# Editing a nanobody against a YdhG-like protein

The site on this YdhG-like domain-containing protein from Flavobacteriia poses a mixed chemical problem. Aromatic and aliphatic side chains offer a surface to bury, but beside them lie lysines, histidines and an arginine that need either water or polar partners. All structures and outcomes here are predictions, with no experimental measurement behind them.

Target sequence: MANPKARNTVEYISFSPKWESHFNAIHKVLQNTELEETIKWGAPCYTFKGKNLIGMVGFKNHCAVWFHKGALLKDDNDILINAQPGKTQMLRQIRYTENETVDTQLLENYISETIENEKG

Starting nanobody (VHH): QVQLVESGGGPVEAGGSLRLSCAASGRTFGLRSMAWFRQAPGKEREFLSVLVLETGSTSIADSVKGRFTMSRDPAKITVYLQMNGLKPEDTAVYYCAASRFGLLPLLSETDLYDDWGQGTQVTVSS

Co-folded model of the target and the binder:
């Protein structure tokens, strides 16, 4: 399997065929926002006015959408995960297994909330 | 494929020190982080430390903080785990792992790593 560094989100998705449908759904939601797309840390990262805000990444048994300021989200659905309690103050993630589909409306609500939080 | 080869394990007396090495070879393009885990018999793999290759930044598990230190060779894709003050409960197989992802807060779980070494045994006697 080829391991080139992805230069943009479309390339990243093409290098991650296991998660292609998940990533296409996530990317489509993010494309409908004012966020700027880039690659950071080896994965798609979406910024608001130059600040890292949201990203997505695939792993062996799950993929995730991470939120740099996830601790500020209300999370009424109790789906956010903090993988390193005490090591990061704000970062949270939503995880999807291979058998789960992306609930795009739920994701859209979380994304809209974090963007509105950045606007003040 | 990335091939990871651990070395430096073996028997050691309690209170002693060991330095483990892990060399990455093969298709190393795009690697961003390398990590150490361990697995004692009958237990899950336990995260110990991760290093981001580009910056040298590290994170280390609270259970070994102050005793274990992770570093890298600046000239090659090789990382080290310096283990001091070893205890019998440190007896385990120590594994090296590598990832193409570099955001430290997400790098503490086994699922995050695509490539693993075969492991090196560390046995600490009292």
């Amino acid at each position: 399997m080829a391991n080139p560094k992805a230069r943009n989100t479309v390339e990243y998705i093409s290098f991650s065929p296991k998660w292609e449908s998940h990533f296409n759904a996530i990317h489509k939601v993010l494309q409908n926002t004012e966020l700027e797309e880039t690659i950071k840390w080896g994965a798609p990262c979406y910024t608001f006015k130059g600040k890292n805000l949201i990203g997505m990444v695939g792993f062996k048994n799950h993929c995730a959408v991470w939120f740099h300021k996830g601790a500020l989200l209300k999370d009424d659905n109790d789906i956010l995960i903090n993988a390193q309690p005490g090591k990061t103050q704000m970062l949270r993630q939503i995880r999807y297994t291979e058998n789960e589909t992306v609930d795009t409306q739920l994701l859209e609500n979380y994304i809209s909330e974090t963007i509105e939080n950045e606007k003040g | 494929q990335v091939q990871l080869v651990e070395s430096g394990g073996g028997p050691v007396e309690a209170g002693g020190s060991l330095r483990l090495s892990c060399a990455a070879s093969g298709r190393t393009f795009g690697l961003r982080s390398m990590a150490w885990f361990r697995q004692a018999p009958g237990k899950e793999r336990e995260f110990l430390s991760v290093l981001v290759l580009e910056t040298g930044s590290t994170s280390i598990a609270d259970s070994v903080k102050g005793r274990f230190t992770m570093s890298r060779d600046p000239a090659k894709i090789t990382v080290y785990l310096q283990m001091n003050g070893l205890k019998p409960e440190d007896t385990a197989v120590y594994y090296c792992a590598a990832s193409r992802f570099g955001l430290l807060p997400l790098l503490s779980e086994t699922d995050l790593y695509d490539d693993w070494g075969q492991g090196t045994q560390v046995t600490v006697s009292s």

Residues are numbered sequentially along each chain, without an antibody scheme. In the starting model, CDR3 supplies most of the interface: binder Phe101, Leu103 and Leu106 gather around target Trp66, while binder Glu109 and Asp111 meet polar residues. CDR1 lies against the target's N-terminal segment and Trp41 loop, and the framework reaches target Lys87. Each variant is made from and compared with the reference, the best design so far.

## Ser108→Val

Ser108→Val in CDR3 ranks higher than the starting design. The serine only grazes target Ala83 and Gln84, whereas valine packs against both, and a backbone hydrogen bond appears between binder Pro105 and target Gln84. A branched nonpolar side chain probably fits this loop more snugly than a small hydroxyl. The variant becomes the reference.

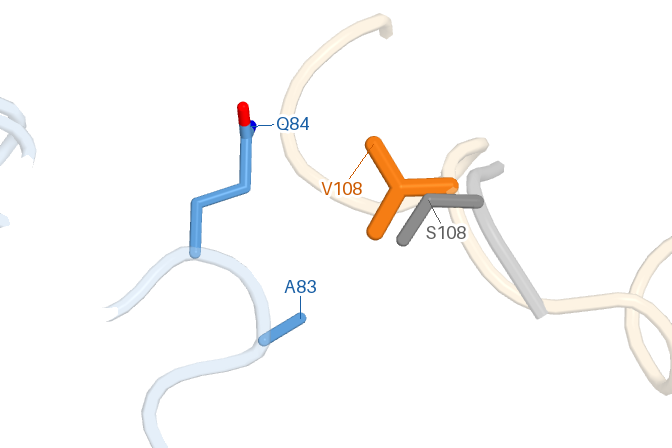
Ser108→Val beside target Ala83 and Gln84, with the old side chain gray, the new one orange and target residues blue. Each close-up shows one of several predicted models, with close polar atoms joined by dashes; some don't hold up in repeat predictions, and the text doesn't count them.

## Phe101→Val/Asp111→Trp

The calculation strongly disfavors the CDR3 pair Phe101→Val/Asp111→Trp. In the reference, Phe101 rests on target Trp41, Ala43, Val57, Phe59 and Trp66, and Asp111 hydrogen-bonds to target Asn61 and His62. The variant cannot be placed reliably. Lost hydrophobic bulk and lost hydrogen bonds are both plausible causes, and the pair does not separate them.

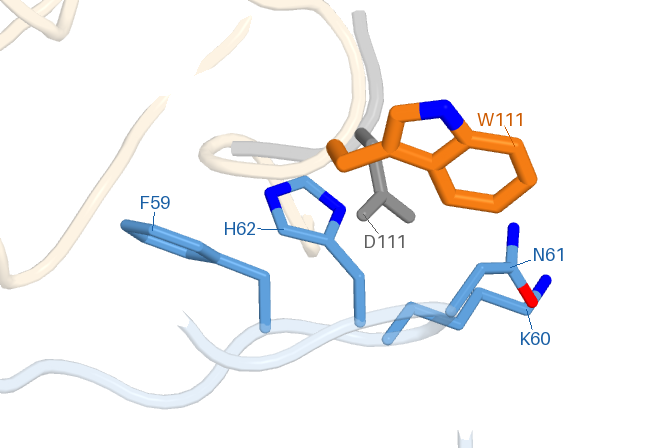
Asp111→Trp laid onto the reference pose, with target Phe59, Lys60, Asn61 and His62.

## Arg32→Lys

With Arg32→Lys in CDR1, the modelled interaction gets weaker. Arginine lies against target Trp41 and Gly42, close to the like charge of target Lys5. Lysine avoids that close approach but retains only the Trp41 contact. The flat guanidinium group may offer packing that outweighs its electrostatic cost.

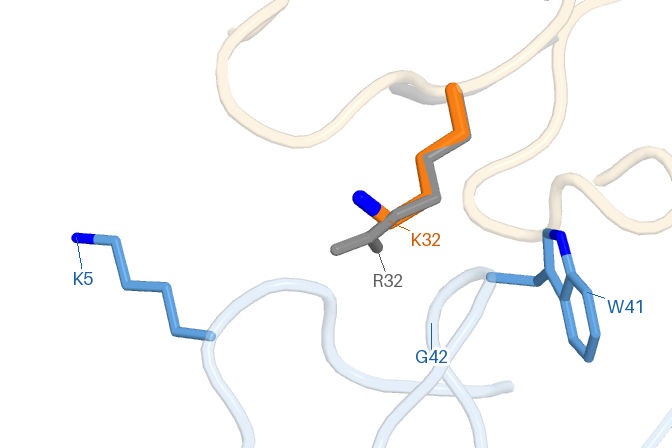
Arg32→Lys with target Lys5, Trp41 and Gly42.

## Arg32→Tyr

Arg32→Tyr ranks far lower than the reference. The edit removes the positive charge near target Lys5 and offers a ring to target Trp41 and Gly42, yet no dependable binding geometry emerges. Relieving the repulsion is apparently insufficient in this background, and the contacts do not explain the size of the loss.

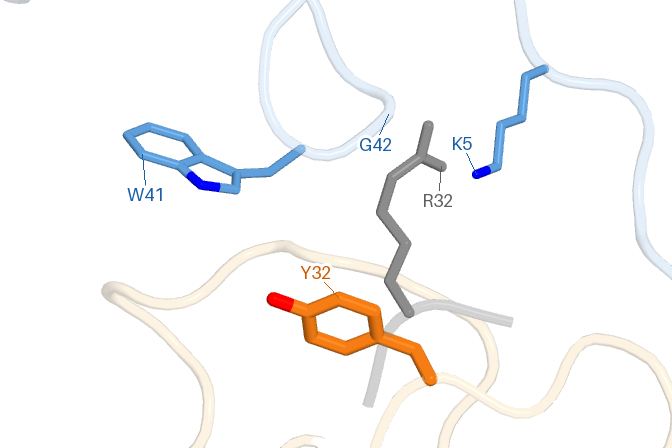
Arg32→Tyr with target Lys5, Trp41 and Gly42.

## Phe101→Trp/Leu112→Ile

Phe101→Trp/Leu112→Ile is predicted to be strongly deleterious. Both original CDR3 residues touch target Phe59, and Phe101 also covers the neighboring hydrophobic patch. The variant has no trustworthy placement. Since both edits preserve hydrophobic character, the larger ring or the shifted branch may be the wrong shape for this surface.

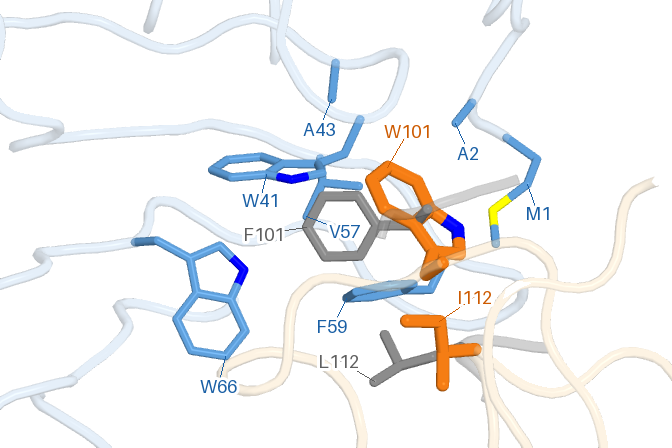
Phe101→Trp/Leu112→Ile with target residues including Trp41, Val57, Phe59 and Trp66.

## Phe101→Ile

Phe101→Ile makes the modelled interaction much weaker. Isoleucine retains target Val57 but loses Trp41, Ala43, Phe59 and Trp66. Binder Leu106 trades target Leu91 for Gln93, binder Glu109 picks up target Phe59, and the hydrogen bond from binder Pro105 to target Gln84 disappears. A shorter aliphatic side chain seems unable to span the patch as the phenyl ring does.

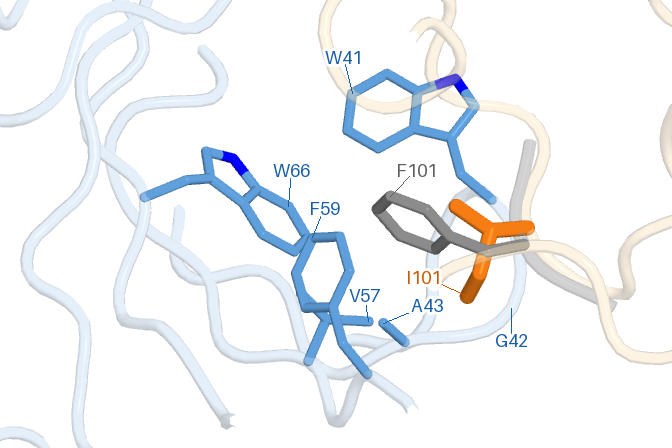
Phe101→Ile among target Trp41, Gly42, Ala43, Val57, Phe59 and Trp66.

## Gly102→Gln/Val108→Leu

The CDR3 variant Gly102→Gln/Val108→Leu is heavily disfavored by the calculation. In the reference, Gly102 forms a main-chain hydrogen bond with target Trp41, and Val108 fits against target Ala83 and Gln84. Both edits add bulk at existing contacts, so either could cause crowding, but the variant's geometry is too uncertain to tell.

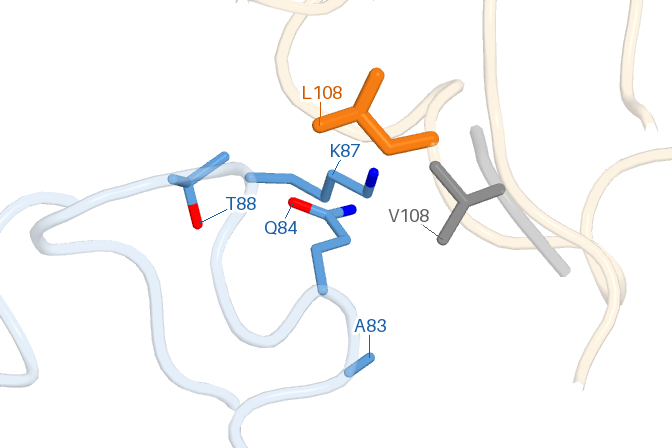
Val108→Leu with target Ala83, Gln84, Lys87 and Thr88.

## Glu109→Val

Glu109→Val in CDR3 ranks much lower. Glutamate forms a salt bridge with target Arg95 and leans on target Ala83; with valine, the complex is no longer modelled reliably. A short, uncharged side chain cannot pair with arginine, which suggests that the salt bridge helps hold CDR3 in place.

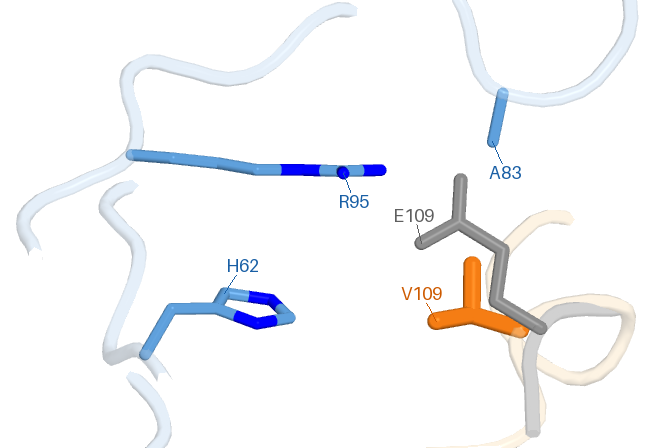
Glu109→Val laid onto the reference pose, with target His62, Ala83 and Arg95.

## Gly30→Ala/Asp111→Ser

Gly30→Ala/Asp111→Ser is predicted to be highly deleterious. Gly30 in CDR1 has no persistent target contact, whereas Asp111 hydrogen-bonds to target Asn61 and His62. The variant yields no credible arrangement. Serine may lack the reach and charge of the carboxylate, although alanine could also restrict the CDR1 backbone.

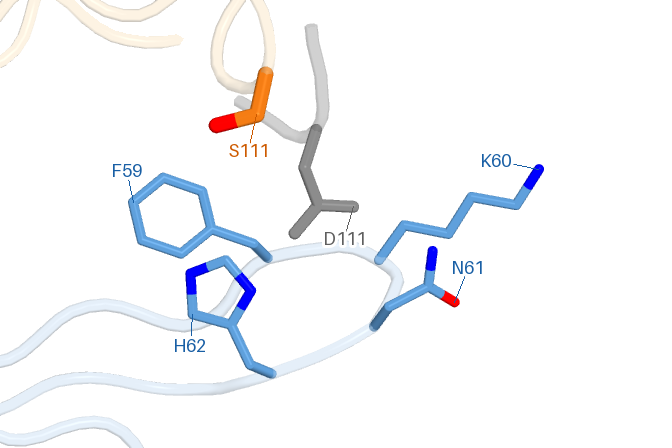
Asp111→Ser with target Phe59, Lys60, Asn61 and His62.

## Gly30→Lys/Leu106→Met

The modelled interaction gets far weaker with Gly30→Lys/Leu106→Met. Leu106 in CDR3 normally sits on target Trp66 and Leu91, and the variant's contacts cannot be assigned. Flexible methionine may fill that space less well, or lysine may disturb CDR1 by replacing a glycine and adding positive charge.

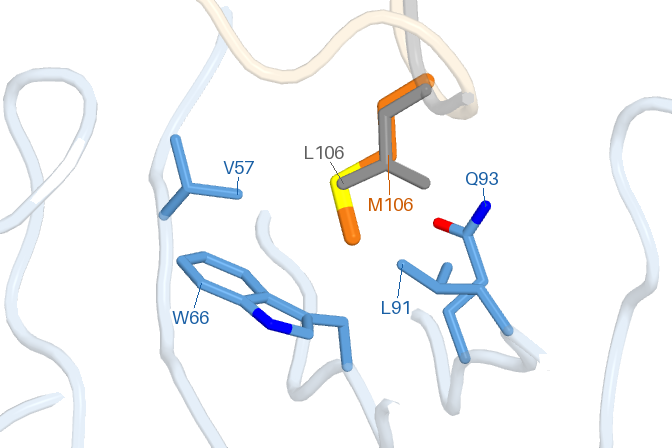
Leu106→Met laid onto the reference pose, with target Val57, Trp66, Leu91 and Gln93.

## Phe101→Trp

On its own, Phe101→Trp ranks far lower. No reliable complex replaces the phenylalanine's packing among target Trp41, Phe59 and Trp66, so this edit suffices for a large loss without Leu112→Ile. Taken with the isoleucine result, it suggests that the patch suits an aromatic ring but cannot readily accommodate an indole.

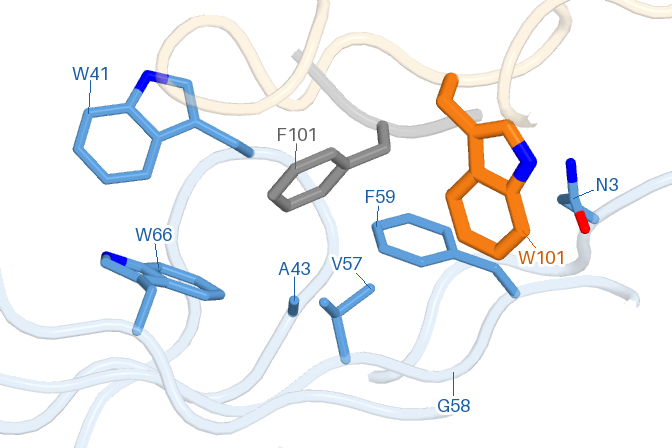
Phe101→Trp with target residues including Trp41, Ala43, Val57, Phe59 and Trp66.

## Arg27→Ile/Asp111→Tyr

Arg27→Ile/Asp111→Tyr is strongly disfavored by the calculation. In CDR1, isoleucine loses the arginine's glancing contact with target Met1 and Ala2. Tyr111 packs against target Phe59, His62 and Arg95 and hydrogen-bonds to Arg95, but gives up the aspartate's bonds to Asn61 and His62. The new contacts may be a poor exchange, though a cost from Arg27→Ile cannot be excluded.

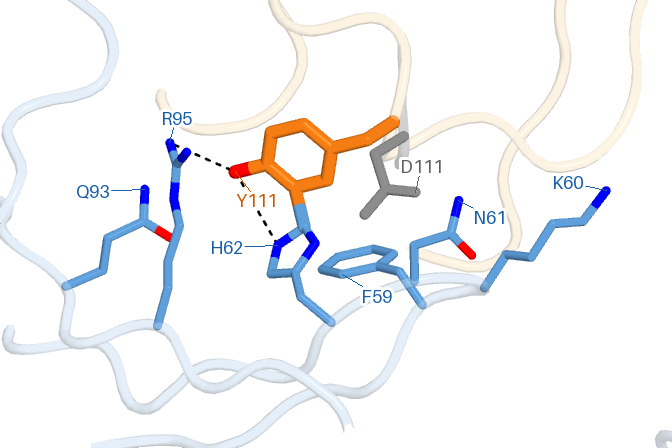
Asp111→Tyr with target Phe59, Lys60, Asn61, His62, Gln93 and Arg95.

## Arg27→Leu/Leu103→Val

Arg27→Leu/Leu103→Val ranks far below the reference. Binder Arg27 only brushes the target's N-terminus, while Leu103 in CDR3 contacts target Trp41, Trp66, His68 and Leu91. Valine may be too short to reach them, but the variant's placement is uncertain and neither edit is tested alone.

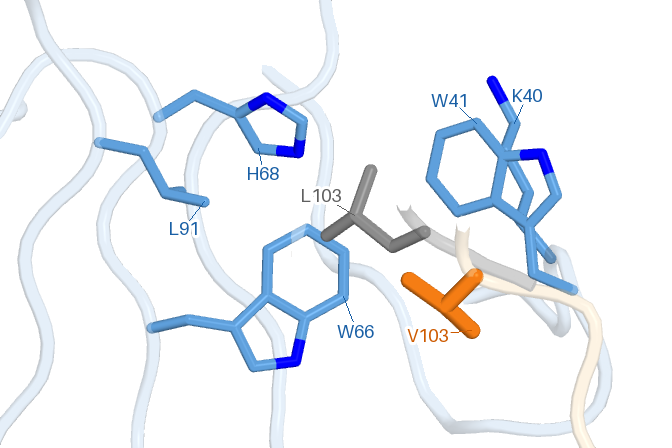
Leu103→Val with target Lys40, Trp41, Trp66, His68 and Leu91.

## Asp111→Ala

Asp111→Ala is predicted to be severely deleterious. A methyl group cannot reproduce the hydrogen bonds to the backbone and side chain of target Asn61 or to target His62, and no well-defined complex results. This single edit shows that the aspartate matters in the current reference, probably by securing that polar loop.

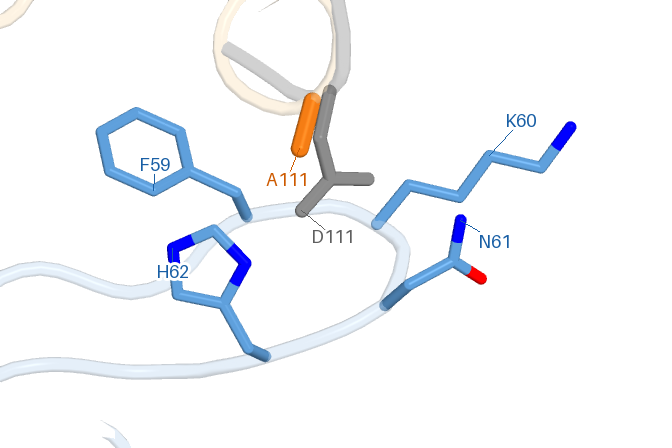
Asp111→Ala laid onto the reference pose, with target Phe59, Lys60, Asn61 and His62.

## Pro105→Ser/Leu112→Asp

The calculation favors Pro105→Ser/Leu112→Asp in CDR3. Proline's backbone hydrogen bond to target Gln84 and packing against target Leu91 give way to light contact from serine. Leu112 rests on target Phe59, whereas aspartate only skims Phe59, His62 and Arg95. Elsewhere, binder Leu107 takes up target Phe59 and binder Leu106 gains target Gln93, while binder Leu103 loses target His68 and Leu91.

The contacts do not clearly explain the gain. The loop may settle differently without proline, or a negative charge may suit the neighborhood of target Arg95. Both edits join Val108 in the new reference.

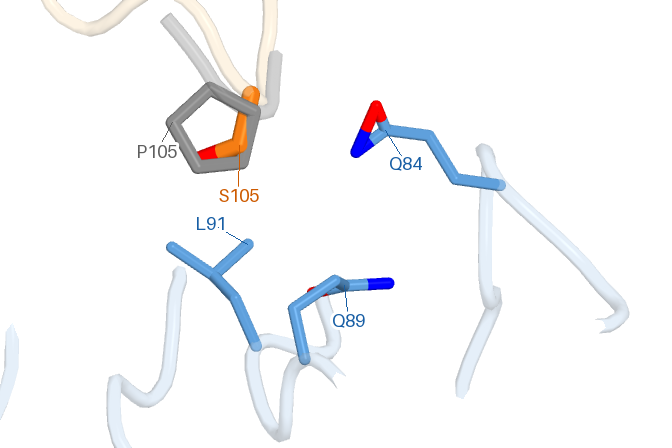
Pro105→Ser with target Gln84, Gln89 and Leu91.

## Gly102→Asn

Gly102→Asn ranks lower than the new reference. Asparagine packs against target Trp41 but loses glycine's main-chain hydrogen bond to it. Binder Arg32 also leaves Trp41 and binder Leu106 leaves target Gln93, and a new salt bridge between binder Asp112 and target Arg95 does not compensate. Glycine probably permits a close backbone approach that a side chain hinders.

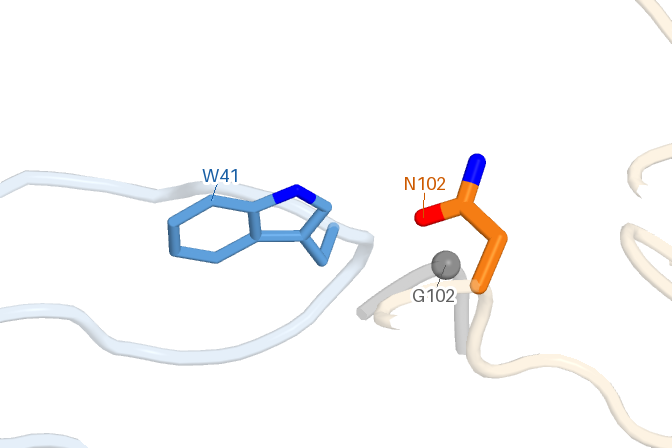
Gly102→Asn beside target Trp41.

## Phe29→Ser/Arg32→Tyr

Phe29→Ser/Arg32→Tyr in CDR1 is predicted to be roughly neutral, and the reference stands. Serine reduces the phenylalanine's packing on target Pro4 and Lys5 to a light touch. Tyrosine keeps target Trp41 and Gly42 and packs against Lys5 without charge repulsion. Binder Ser105 gains a backbone hydrogen bond to target Gln84, while binder Arg100 and Leu106 lose target Asn3 and Gln93, respectively.

Tyr32 is therefore tolerated here despite its earlier large cost. The smaller residue at binder position 29 may make room for it, but CDR3 also differs between the two backgrounds.

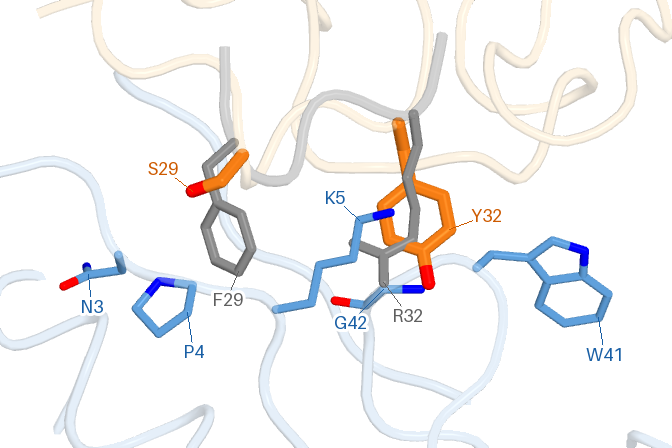
Phe29→Ser/Arg32→Tyr with target Asn3, Pro4, Lys5, Trp41 and Gly42.

## The resulting design

The best design carries Pro105→Ser/Ser108→Val/Leu112→Asp. It ranks far higher than the start, and its interface is predicted with confidence.

Final sequence: QVQLVESGGGPVEAGGSLRLSCAASGRTFGLRSMAWFRQAPGKEREFLSVLVLETGSTSIADSVKGRFTMSRDPAKITVYLQMNGLKPEDTAVYYCAASRFGLLSLLVETDDYDDWGQGTQVTVSS

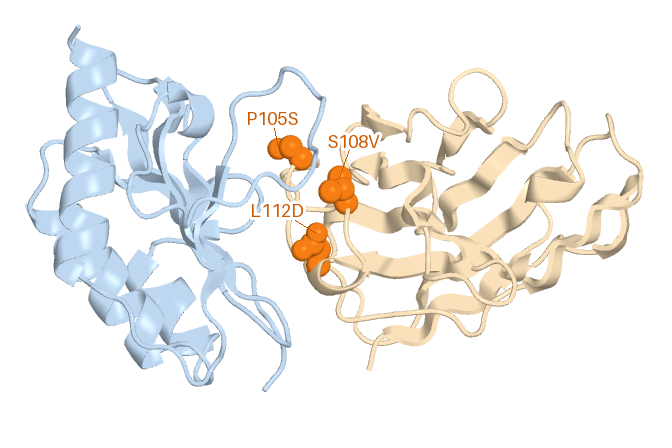
The final complex, with the target pale blue, the binder pale orange and side chains that differ from the start as orange spheres.

## What this target wants from a binder

The predictions favor a closely fitted hydrophobic center in CDR3. Binder position 101 calls for phenylalanine against target Trp41, Phe59 and Trp66, and position 102 for glycine, whose backbone bonds to target Trp41. Binder Leu103 and Leu106 extend this center, although the evidence for keeping them comes only from paired edits.

Around it, the predictions favor valine at binder position 108 against target Ala83 and Gln84, and glutamate at 109 opposite target Arg95. Binder Ser105 and Asp112 are favored as a pair. Aspartate is the best-supported choice at 111, though it is tested only before that pair is introduced; in the final model, binder Asp114 engages the same target loop at Lys60 instead.

The edits to avoid, by these calculations, are shrinking or enlarging binder Phe101, adding a side chain at 102, and removing the carboxylates at 109 or 111. Arginine is favored over lysine at binder position 32, where tyrosine depends on context. Even conservative replacements can be costly in these models, which suggests that shape matters here as much as chemical class.